# Mutating a nanobody against a plant cold-shock domain

The target is a protein from the malvids, a group of flowering plants, and contains a cold-shock domain (CSD), a fold known for binding single-stranded nucleic acids.

Target sequence: MSDSGDRVTGKVKWFTDQKGFGFITPDDGGEGVFIHQSSIRSDGFRSLGEGEEVEFIIESDGSRTKAANVTGPNGNPIQRTSR

Starting nanobody: QVKLQQSGGGLVQPGGSLRLSCAASESISGLYFMGWYRQAPGNQRELVATISSGGSTTYADSVKGRFTISRDNAKNTVYLQMNNLEPGDTAVYYCNLDLFSEDRPLDEYWGQGTQVTVSS

A model of the two together, with the target as the first chain:
């Protein structure tokens, strides 16, 4: 139904490197959005830091939403070149 | 506190099958991942399979097509059906429950561990 290519901005609320998932708070004040590491666009490790600014697409699979194509600001890949 | 009780496991010949069970002590509501990790001697604990509260499953590449995770909500239990077992599947298998929400970061629960040995 939706043909949205619109990217949403938000900030990482929390993310666990050990399990590779967390939540993003959209800047527009909407509900938190689930994020899995497989959706992170990164130059290195697919991880996020609390409070980090991100851009993403919100996908719905019916009853749930999740973040997709997650990048840093202006579409730049997340930069995680060391641990 | 949620407790996870594991059962199943044991010694099996290559090519054989086992079914692991993990029962939670209470109903689990909200968002979660539940599933199995394994650890062989000398290795780090690795993910085997998970099932989400929404029913989505994931598998490690090394077990895809051989292992199946499933859930019985009435019994608060997840199962791991392991087919075509190989010596490389020998490990201690740990049941895991990850509870989380937007406002509450990850709460982890682990079962006691169950030995699976695939004899050559």

The site lies mainly on the target's strands, where Trp14, Phe21, Phe23 and Phe34 form an aromatic patch. Around it are charged target residues, including Lys13, Lys19, Asp61, Arg64 and Lys66.

All structures and binding effects described here are computed, and none is measured. Numbering is sequential along each chain and follows no antibody scheme. Each mutant is compared with its parent sequence, the best design so far.

## Serine 101 to lysine

Suppose serine 101 to lysine is introduced into the binder's CDR3 loop. What happens to binding?

Result: It is predicted to weaken. Ser101 hydrogen-bonds to target Trp14 through the backbone, and the mutant has no reliable pose. Lysine could in principle keep that bond, so the contacts leave the loss unexplained.

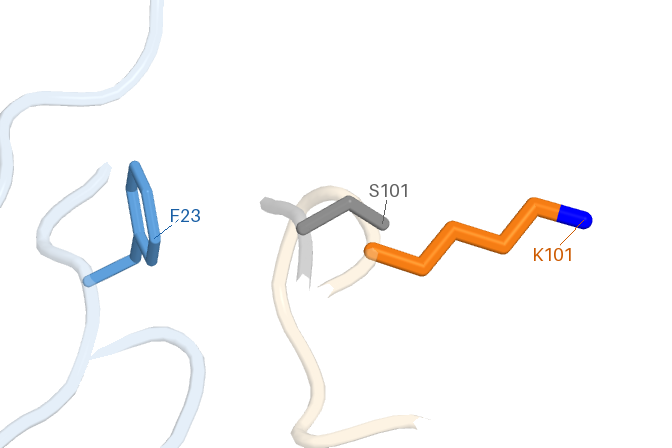
Serine 101 to lysine, overlaid on the parent's pose near target Phe23, with the old side chain gray, the new one orange and the target blue. Here and below, any dashes link polar atoms that lie close in one sampled model; only those that persist from model to model count as bonds in the text.

## Asparagine 96 to aspartate, glutamate 102 to tyrosine

Are asparagine 96 to aspartate and glutamate 102 to tyrosine likely to hurt the interaction?

Result: Yes, they are expected to hurt it. In the parent's CDR3, Asn96 hydrogen-bonds to target Lys19, while Glu102 lies against target Phe23 and bonds to Trp14 and Gly32. The mutant cannot be placed confidently, and either mutation could be responsible.

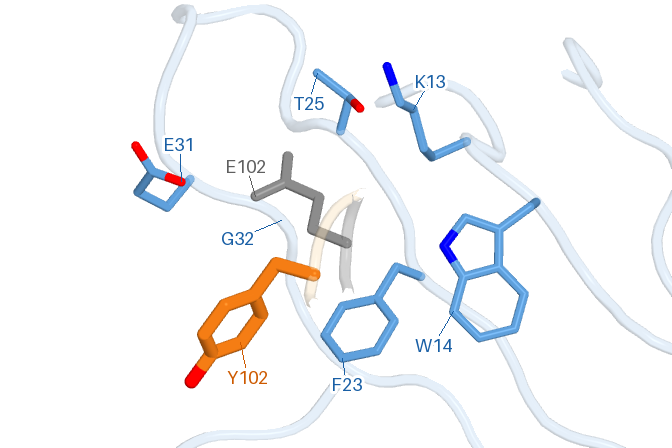
Glutamate 102 to tyrosine, near target Trp14, Phe23 and Gly32.

## Leucine 106 to phenylalanine

Would the leucine 106 to phenylalanine mutant outcompete the parent sequence?

Result: No, it is predicted to lose. Leu106 in CDR3 rests against target Lys19. No dependable pose emerges with phenylalanine, whose larger, rigid ring may fit that space poorly.

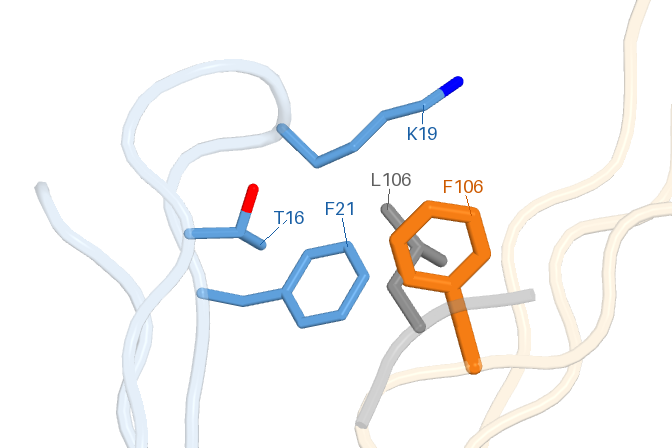
Leucine 106 to phenylalanine, near target Thr16, Lys19 and Phe21.

## Serine 101 to glutamate, glutamate 102 to serine

Would serine 101 to glutamate with glutamate 102 to serine leave the nanobody binding any differently?

Result: Yes, more weakly in the prediction, and its placement is uncertain. The original CDR3 pair contacts target Trp14, Phe23 and Gly32. Since the swap preserves net charge, the position of each side chain seems to matter.

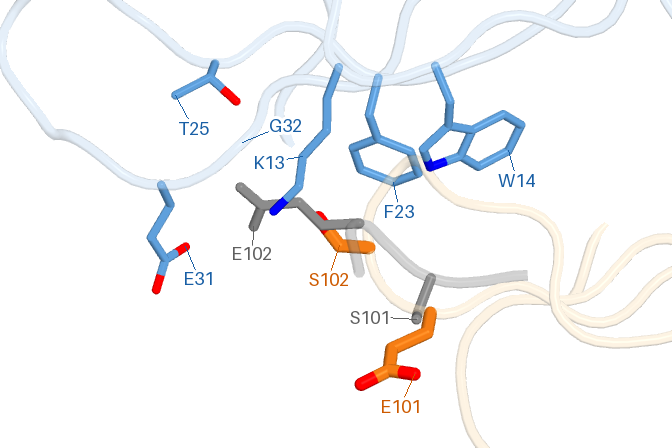
Serine 101 to glutamate and glutamate 102 to serine, overlaid on the parent's pose near target Trp14, Phe23 and Gly32.

## Leucine 31 to glutamine, glutamate 108 to asparagine

Suppose leucine 31 to glutamine and glutamate 108 to asparagine are introduced. What happens?

Result: Computed binding weakens, with no trustworthy pose. Leu31 in CDR1 sits against target Phe23, whereas Glu108 in CDR3 only grazes target Gln18 and Lys19. The cost could come from losing either a hydrophobic contact or an acid near the lysine.

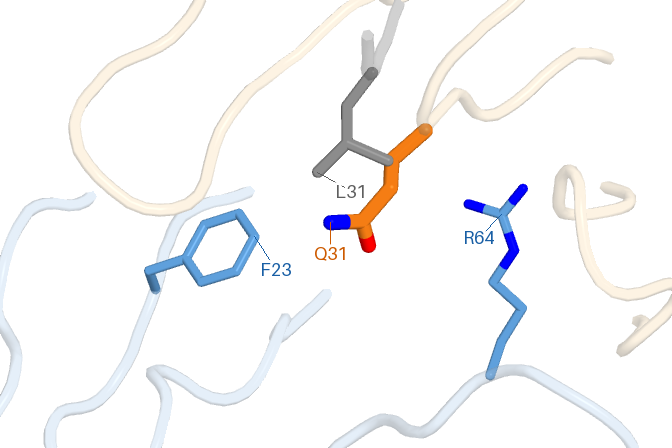
Leucine 31 to glutamine, near target Phe23 and Arg64.

## Aspartate 103 to alanine, leucine 106 to glycine

Are aspartate 103 to alanine and leucine 106 to glycine likely to harm binding?

Result: Yes, harm is predicted. These CDR3 mutations remove the side chains that form a salt bridge with target Lys13 and lean on target Lys19. Glycine may also loosen the loop, though the mutant's pose is too uncertain to interpret.

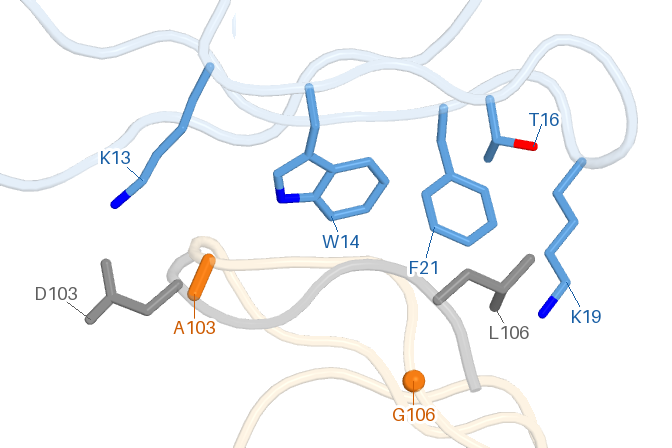
Aspartate 103 to alanine and leucine 106 to glycine, near target Lys13, Trp14 and Lys19.

## Phenylalanine 100 to alanine

Would the phenylalanine 100 to alanine mutant outcompete its parent?

Result: No, it is expected to lose. Phe100 in CDR3 touches all four rings of the target's aromatic patch. Alanine's methyl group cannot span them, which plausibly explains why no convincing pose is found.

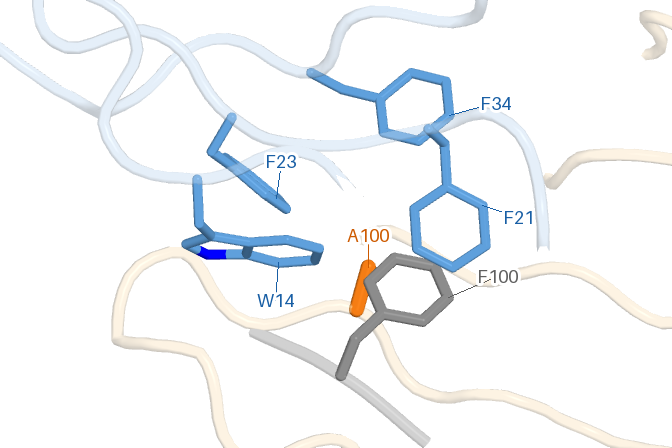
Phenylalanine 100 to alanine, among target Trp14, Phe21, Phe23 and Phe34.

## Aspartate 103 to tyrosine, proline 105 to arginine

Would aspartate 103 to tyrosine with proline 105 to arginine change binding?

Result: Yes, modelled binding is weaker and the pose unresolved. In CDR3, Asp103 pairs with target Lys13 and Pro105 rests on target Trp14. Losing the acid, losing proline's rigid ring or adding positive charge could each contribute.

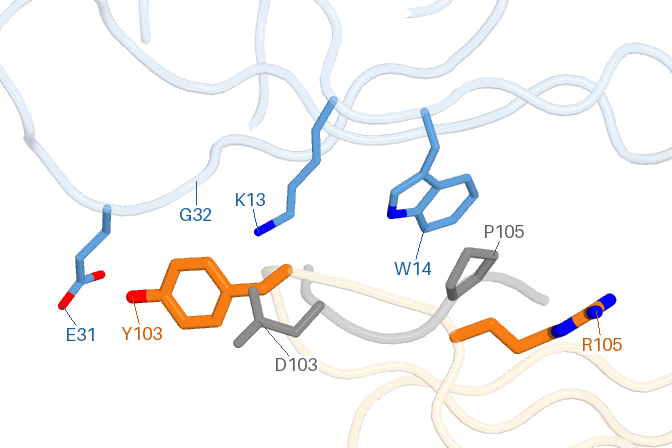
Aspartate 103 to tyrosine and proline 105 to arginine, near target Lys13 and Trp14.

## Serine 52 to leucine

Suppose serine 52 to leucine is introduced. What happens to binding?

Result: It is predicted to improve, and this mutant becomes the parent sequence. Ser52 in CDR2 has no consistent partner, but leucine reaches target Phe34, Asp61 and Lys66, probably extending the buried surface beyond the aromatic patch.

The pose also shifts. Binder Gly54 and Gly55 gain backbone hydrogen bonds to target Asp61, and binder Leu31 moves from target Phe23 to Arg64. Hydrogen bonds from binder Tyr37 to target Lys19 and binder Ser101 to target Trp14 are lost.

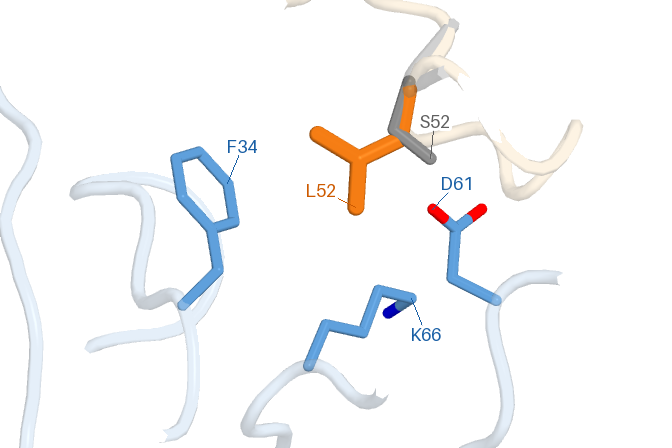
Serine 52 to leucine, with the old binder overlaid on the new pose, near target Phe34, Asp61 and Lys66.

## Serine 56 to aspartate

Is serine 56 to aspartate likely to hurt the interaction?

Result: Yes, the predicted damage is large. Ser56 in CDR2 hydrogen-bonds to target Ser60 and Asp61 and touches Lys66. The mutant lacks a reliable pose, perhaps because the new acid repels target Asp61.

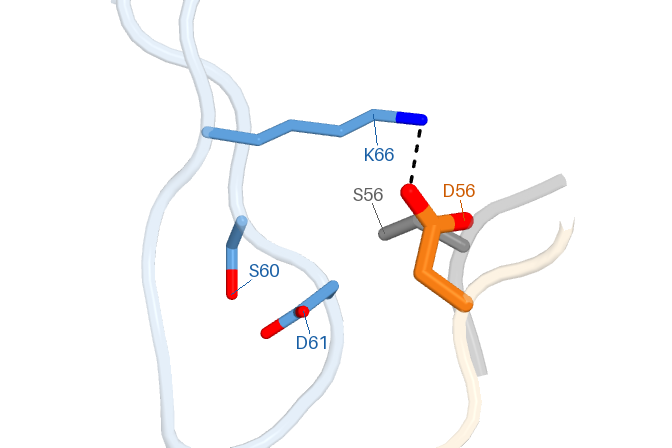
Serine 56 to aspartate, near target Ser60, Asp61 and Lys66.

## Aspartate 103 to serine

Would the aspartate 103 to serine mutant outcompete the parent sequence?

Result: No, it is predicted to lose by a wide margin, with no clear placement. Binder Asp103 makes a salt bridge to target Lys13 and a backbone hydrogen bond to target Trp14. Serine is uncharged and may be too short even to hydrogen-bond to the lysine.

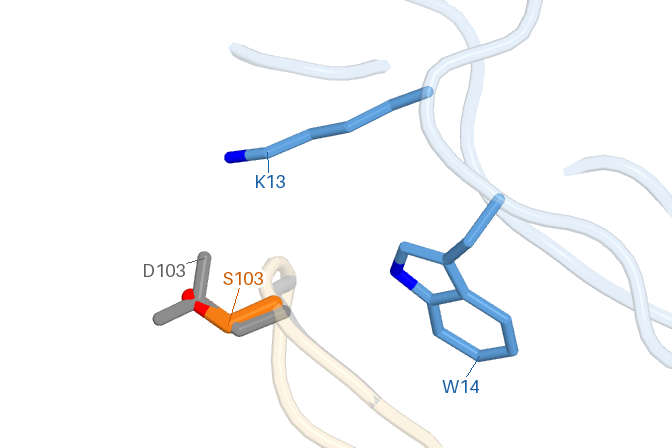
Aspartate 103 to serine, near target Lys13 and Trp14.

## Leucine 31 to arginine, aspartate 103 to asparagine

Would leucine 31 to arginine with aspartate 103 to asparagine leave the nanobody binding any differently?

Result: Yes, more strongly in the prediction, and both mutations are carried forward. Binder Arg31 touches target Phe23 as well as Arg64, although this brings two positive charges close together. Binder Glu102 loses its packing and salt bridge with target Arg64.

Binder Asn103 keeps the backbone bond to target Trp14 and hydrogen-bonds to Lys13, suggesting that a neutral polar group with enough reach can serve here. Neither mutation can be credited alone.

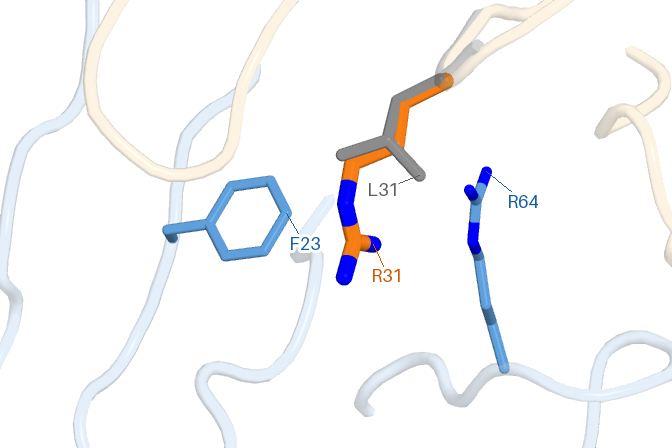
Leucine 31 to arginine, near target Phe23 and Arg64.

## Aspartate 98 to isoleucine

Suppose aspartate 98 to isoleucine is introduced. What happens?

Result: Computed binding weakens sharply. Both side chains at this CDR3 position touch target Phe21, but only aspartate forms a salt bridge with target Lys19. That charge pair therefore appears important.

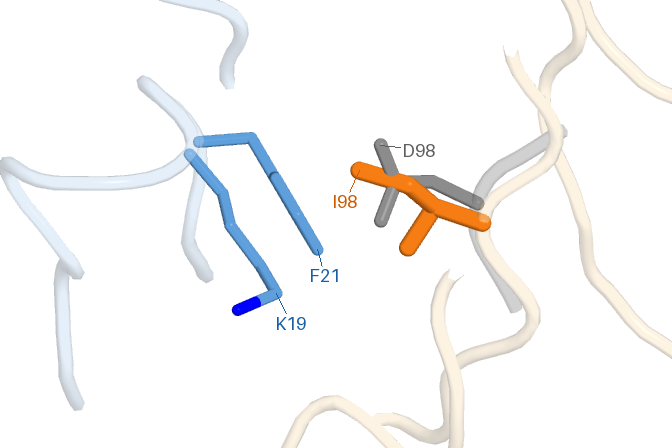
Aspartate 98 to isoleucine, near target Lys19 and Phe21.

## Phenylalanine 33 to leucine

Is phenylalanine 33 to leucine likely to hurt the interaction?

Result: No, it is predicted to help greatly, and it joins the parent sequence. Leu33 in CDR1 keeps contact with target Phe21 and Phe34 but gives up His36. Binder Asp98 gains packing against target Lys19, as does binder Phe100 against target Trp14.

Meanwhile, binder Ser56 loses its bond to target Ser60 and its packing against Asp61, and binder Pro105 leaves target Phe21. The smaller hydrophobic side chain may let the centre of CDR3 seat better.

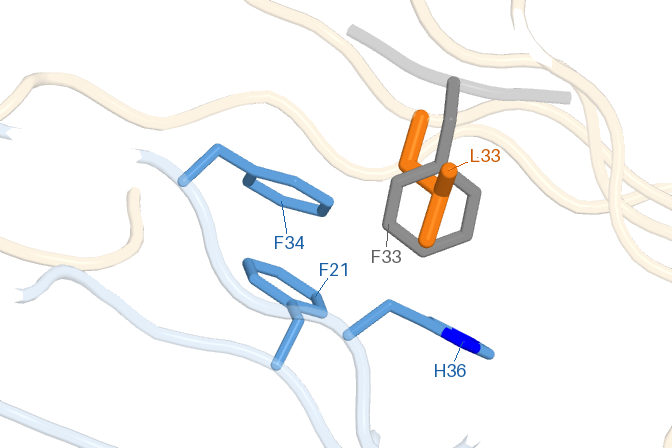
Phenylalanine 33 to leucine, near target Phe21, Phe34 and His36.

## Arginine 31 to phenylalanine, arginine 104 to tryptophan

Would a mutant with arginine 31 to phenylalanine and arginine 104 to tryptophan outcompete its parent?

Result: No, it is expected to lose heavily. Binder Phe31 still meets target Phe23 and Arg64, and position 104 in CDR3 only brushes target Trp14 before and after. These contacts do not explain the drop.

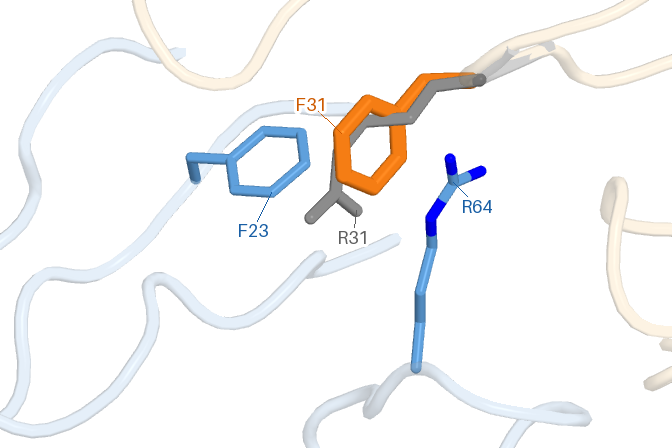
Arginine 31 to phenylalanine, near target Phe23 and Arg64.

## Arginine 31 to tyrosine, serine 56 to phenylalanine

Would arginine 31 to tyrosine with serine 56 to phenylalanine change binding?

Result: Yes, modelled binding is weaker. Binder Tyr31 keeps arginine's packing partners, while Phe56 spreads over target Glu59, Ser60, Asp61, Thr65 and Lys66 but loses serine's hydrogen bonds to Asp61.

Binder Tyr37 and Ser53 gain hydrogen bonds to target Lys19 and Arg64, respectively. However, binder Leu52 leaves target Asp61 and Lys66, and binder Gly54 loses its bond to Asp61. The added bulk may disrupt CDR2's fit, though the two mutations are not separated.

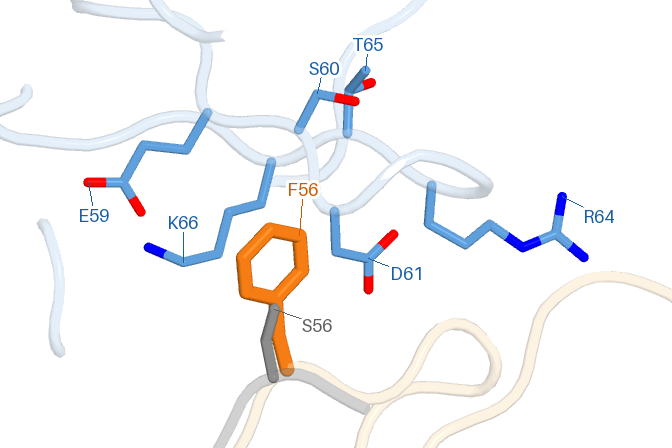
Serine 56 to phenylalanine, near target Glu59, Ser60, Asp61, Thr65 and Lys66.

## Serine 53 to threonine

Suppose serine 53 to threonine is introduced. What happens to binding?

Result: Little change is predicted, and the parent sequence stays. Ser53 in CDR2 skims target Asp61 and Arg64, and threonine skims only Asp61. An extra methyl group probably matters little at so marginal a contact.

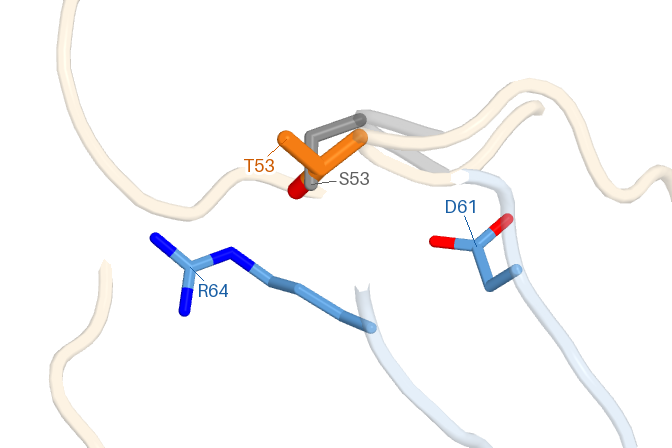
Serine 53 to threonine, near target Asp61 and Arg64.

## Arginine 31 to tryptophan, leucine 33 to lysine

Are arginine 31 to tryptophan and leucine 33 to lysine likely to harm binding?

Result: Yes, severely in the prediction, with no dependable pose. In CDR1, Arg31 contacts target Phe23 and Arg64, and Leu33 contacts target Phe21 and Phe34. Burying lysine's charge may be costly, as may tryptophan's bulk.

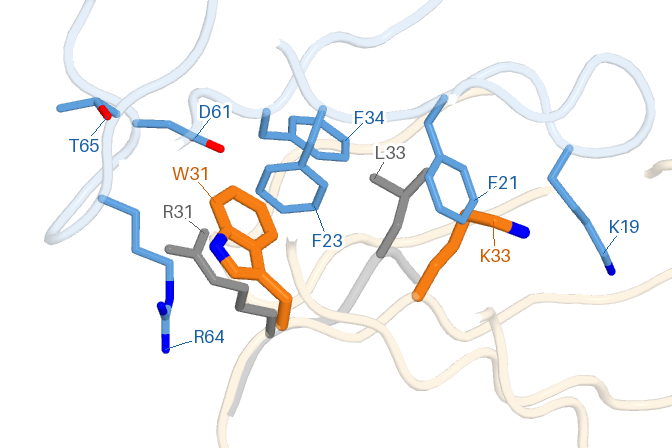
Arginine 31 to tryptophan and leucine 33 to lysine, near target Phe21, Phe23, Phe34 and Arg64.

## Leucine 52 to tyrosine, asparagine 103 to lysine

Would a mutant with leucine 52 to tyrosine and asparagine 103 to lysine outcompete the parent sequence?

Result: No, it is predicted to fall far behind. Binder Tyr52 keeps target Phe34 and Asp61 but trades Lys66 for Arg64, and binder Gly54 loses its bond to Asp61. Binder Lys103 retains the backbone bond to target Trp14 but no longer bonds to Lys13, which it may repel. Either mutation could account for the loss.

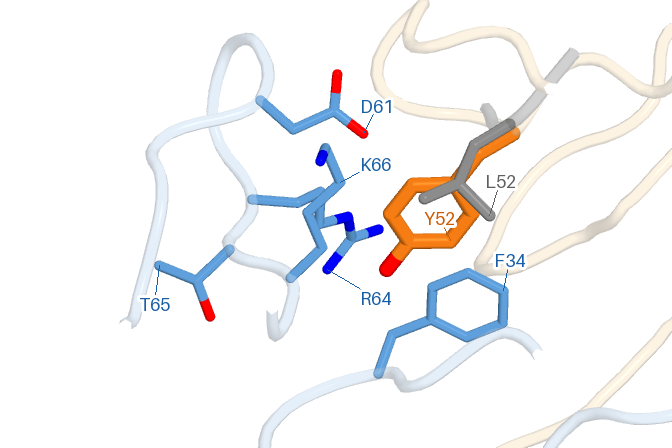
Leucine 52 to tyrosine, near target Phe34, Asp61, Arg64 and Lys66.

## Which design comes out best?

Best sequence: QVKLQQSGGGLVQPGGSLRLSCAASESISGRYLMGWYRQAPGNQRELVATILSGGSTTYADSVKGRFTISRDNAKNTVYLQMNNLEPGDTAVYYCNLDLFSENRPLDEYWGQGTQVTVSS

It carries leucine 31 to arginine, phenylalanine 33 to leucine, serine 52 to leucine and aspartate 103 to asparagine. Its interface is modelled with confidence, and it is predicted to bind far better than the starting nanobody.

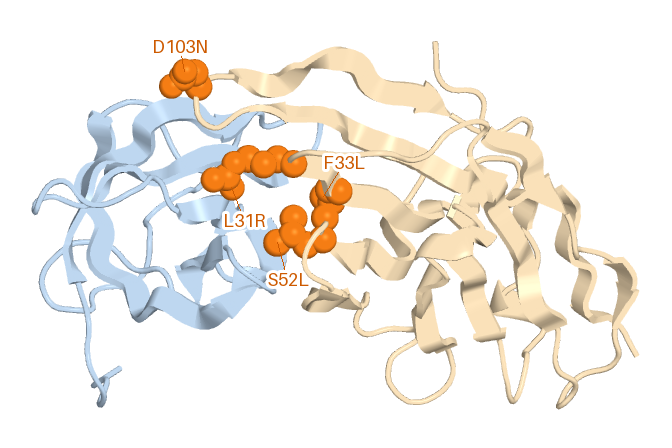
The whole final complex, with the target pale blue, the binder pale orange and the mutated side chains as orange spheres.

## What does this target want from a binder?

The predictions favor well-fitted hydrophobic cover for the target's aromatic patch: binder Phe100 across the centre, Leu33 beside it, Leu52 at the edge and Pro105 against target Trp14. Bigger is not always better, since leucine outperforms phenylalanine at binder position 33.

Around the patch, they favor polar partners. Binder Asp98 pairs with target Lys19, supported by binder Asn96 and Glu108. Binder position 103 suits asparagine or aspartate, which reach target Lys13, and the binder's small Gly54, Gly55 and Ser56 hydrogen-bond to target Asp61. Arginine is compatible with binder position 31, although it is never tested alone.

The predictions argue against shrinking binder Phe100, removing the acid at 98, or placing aspartate at 56 or serine at 103. Aromatic residues at binder positions 31, 52 or 56 and lysine at 33 or 103 also look unfavorable, but that evidence comes only from double mutants.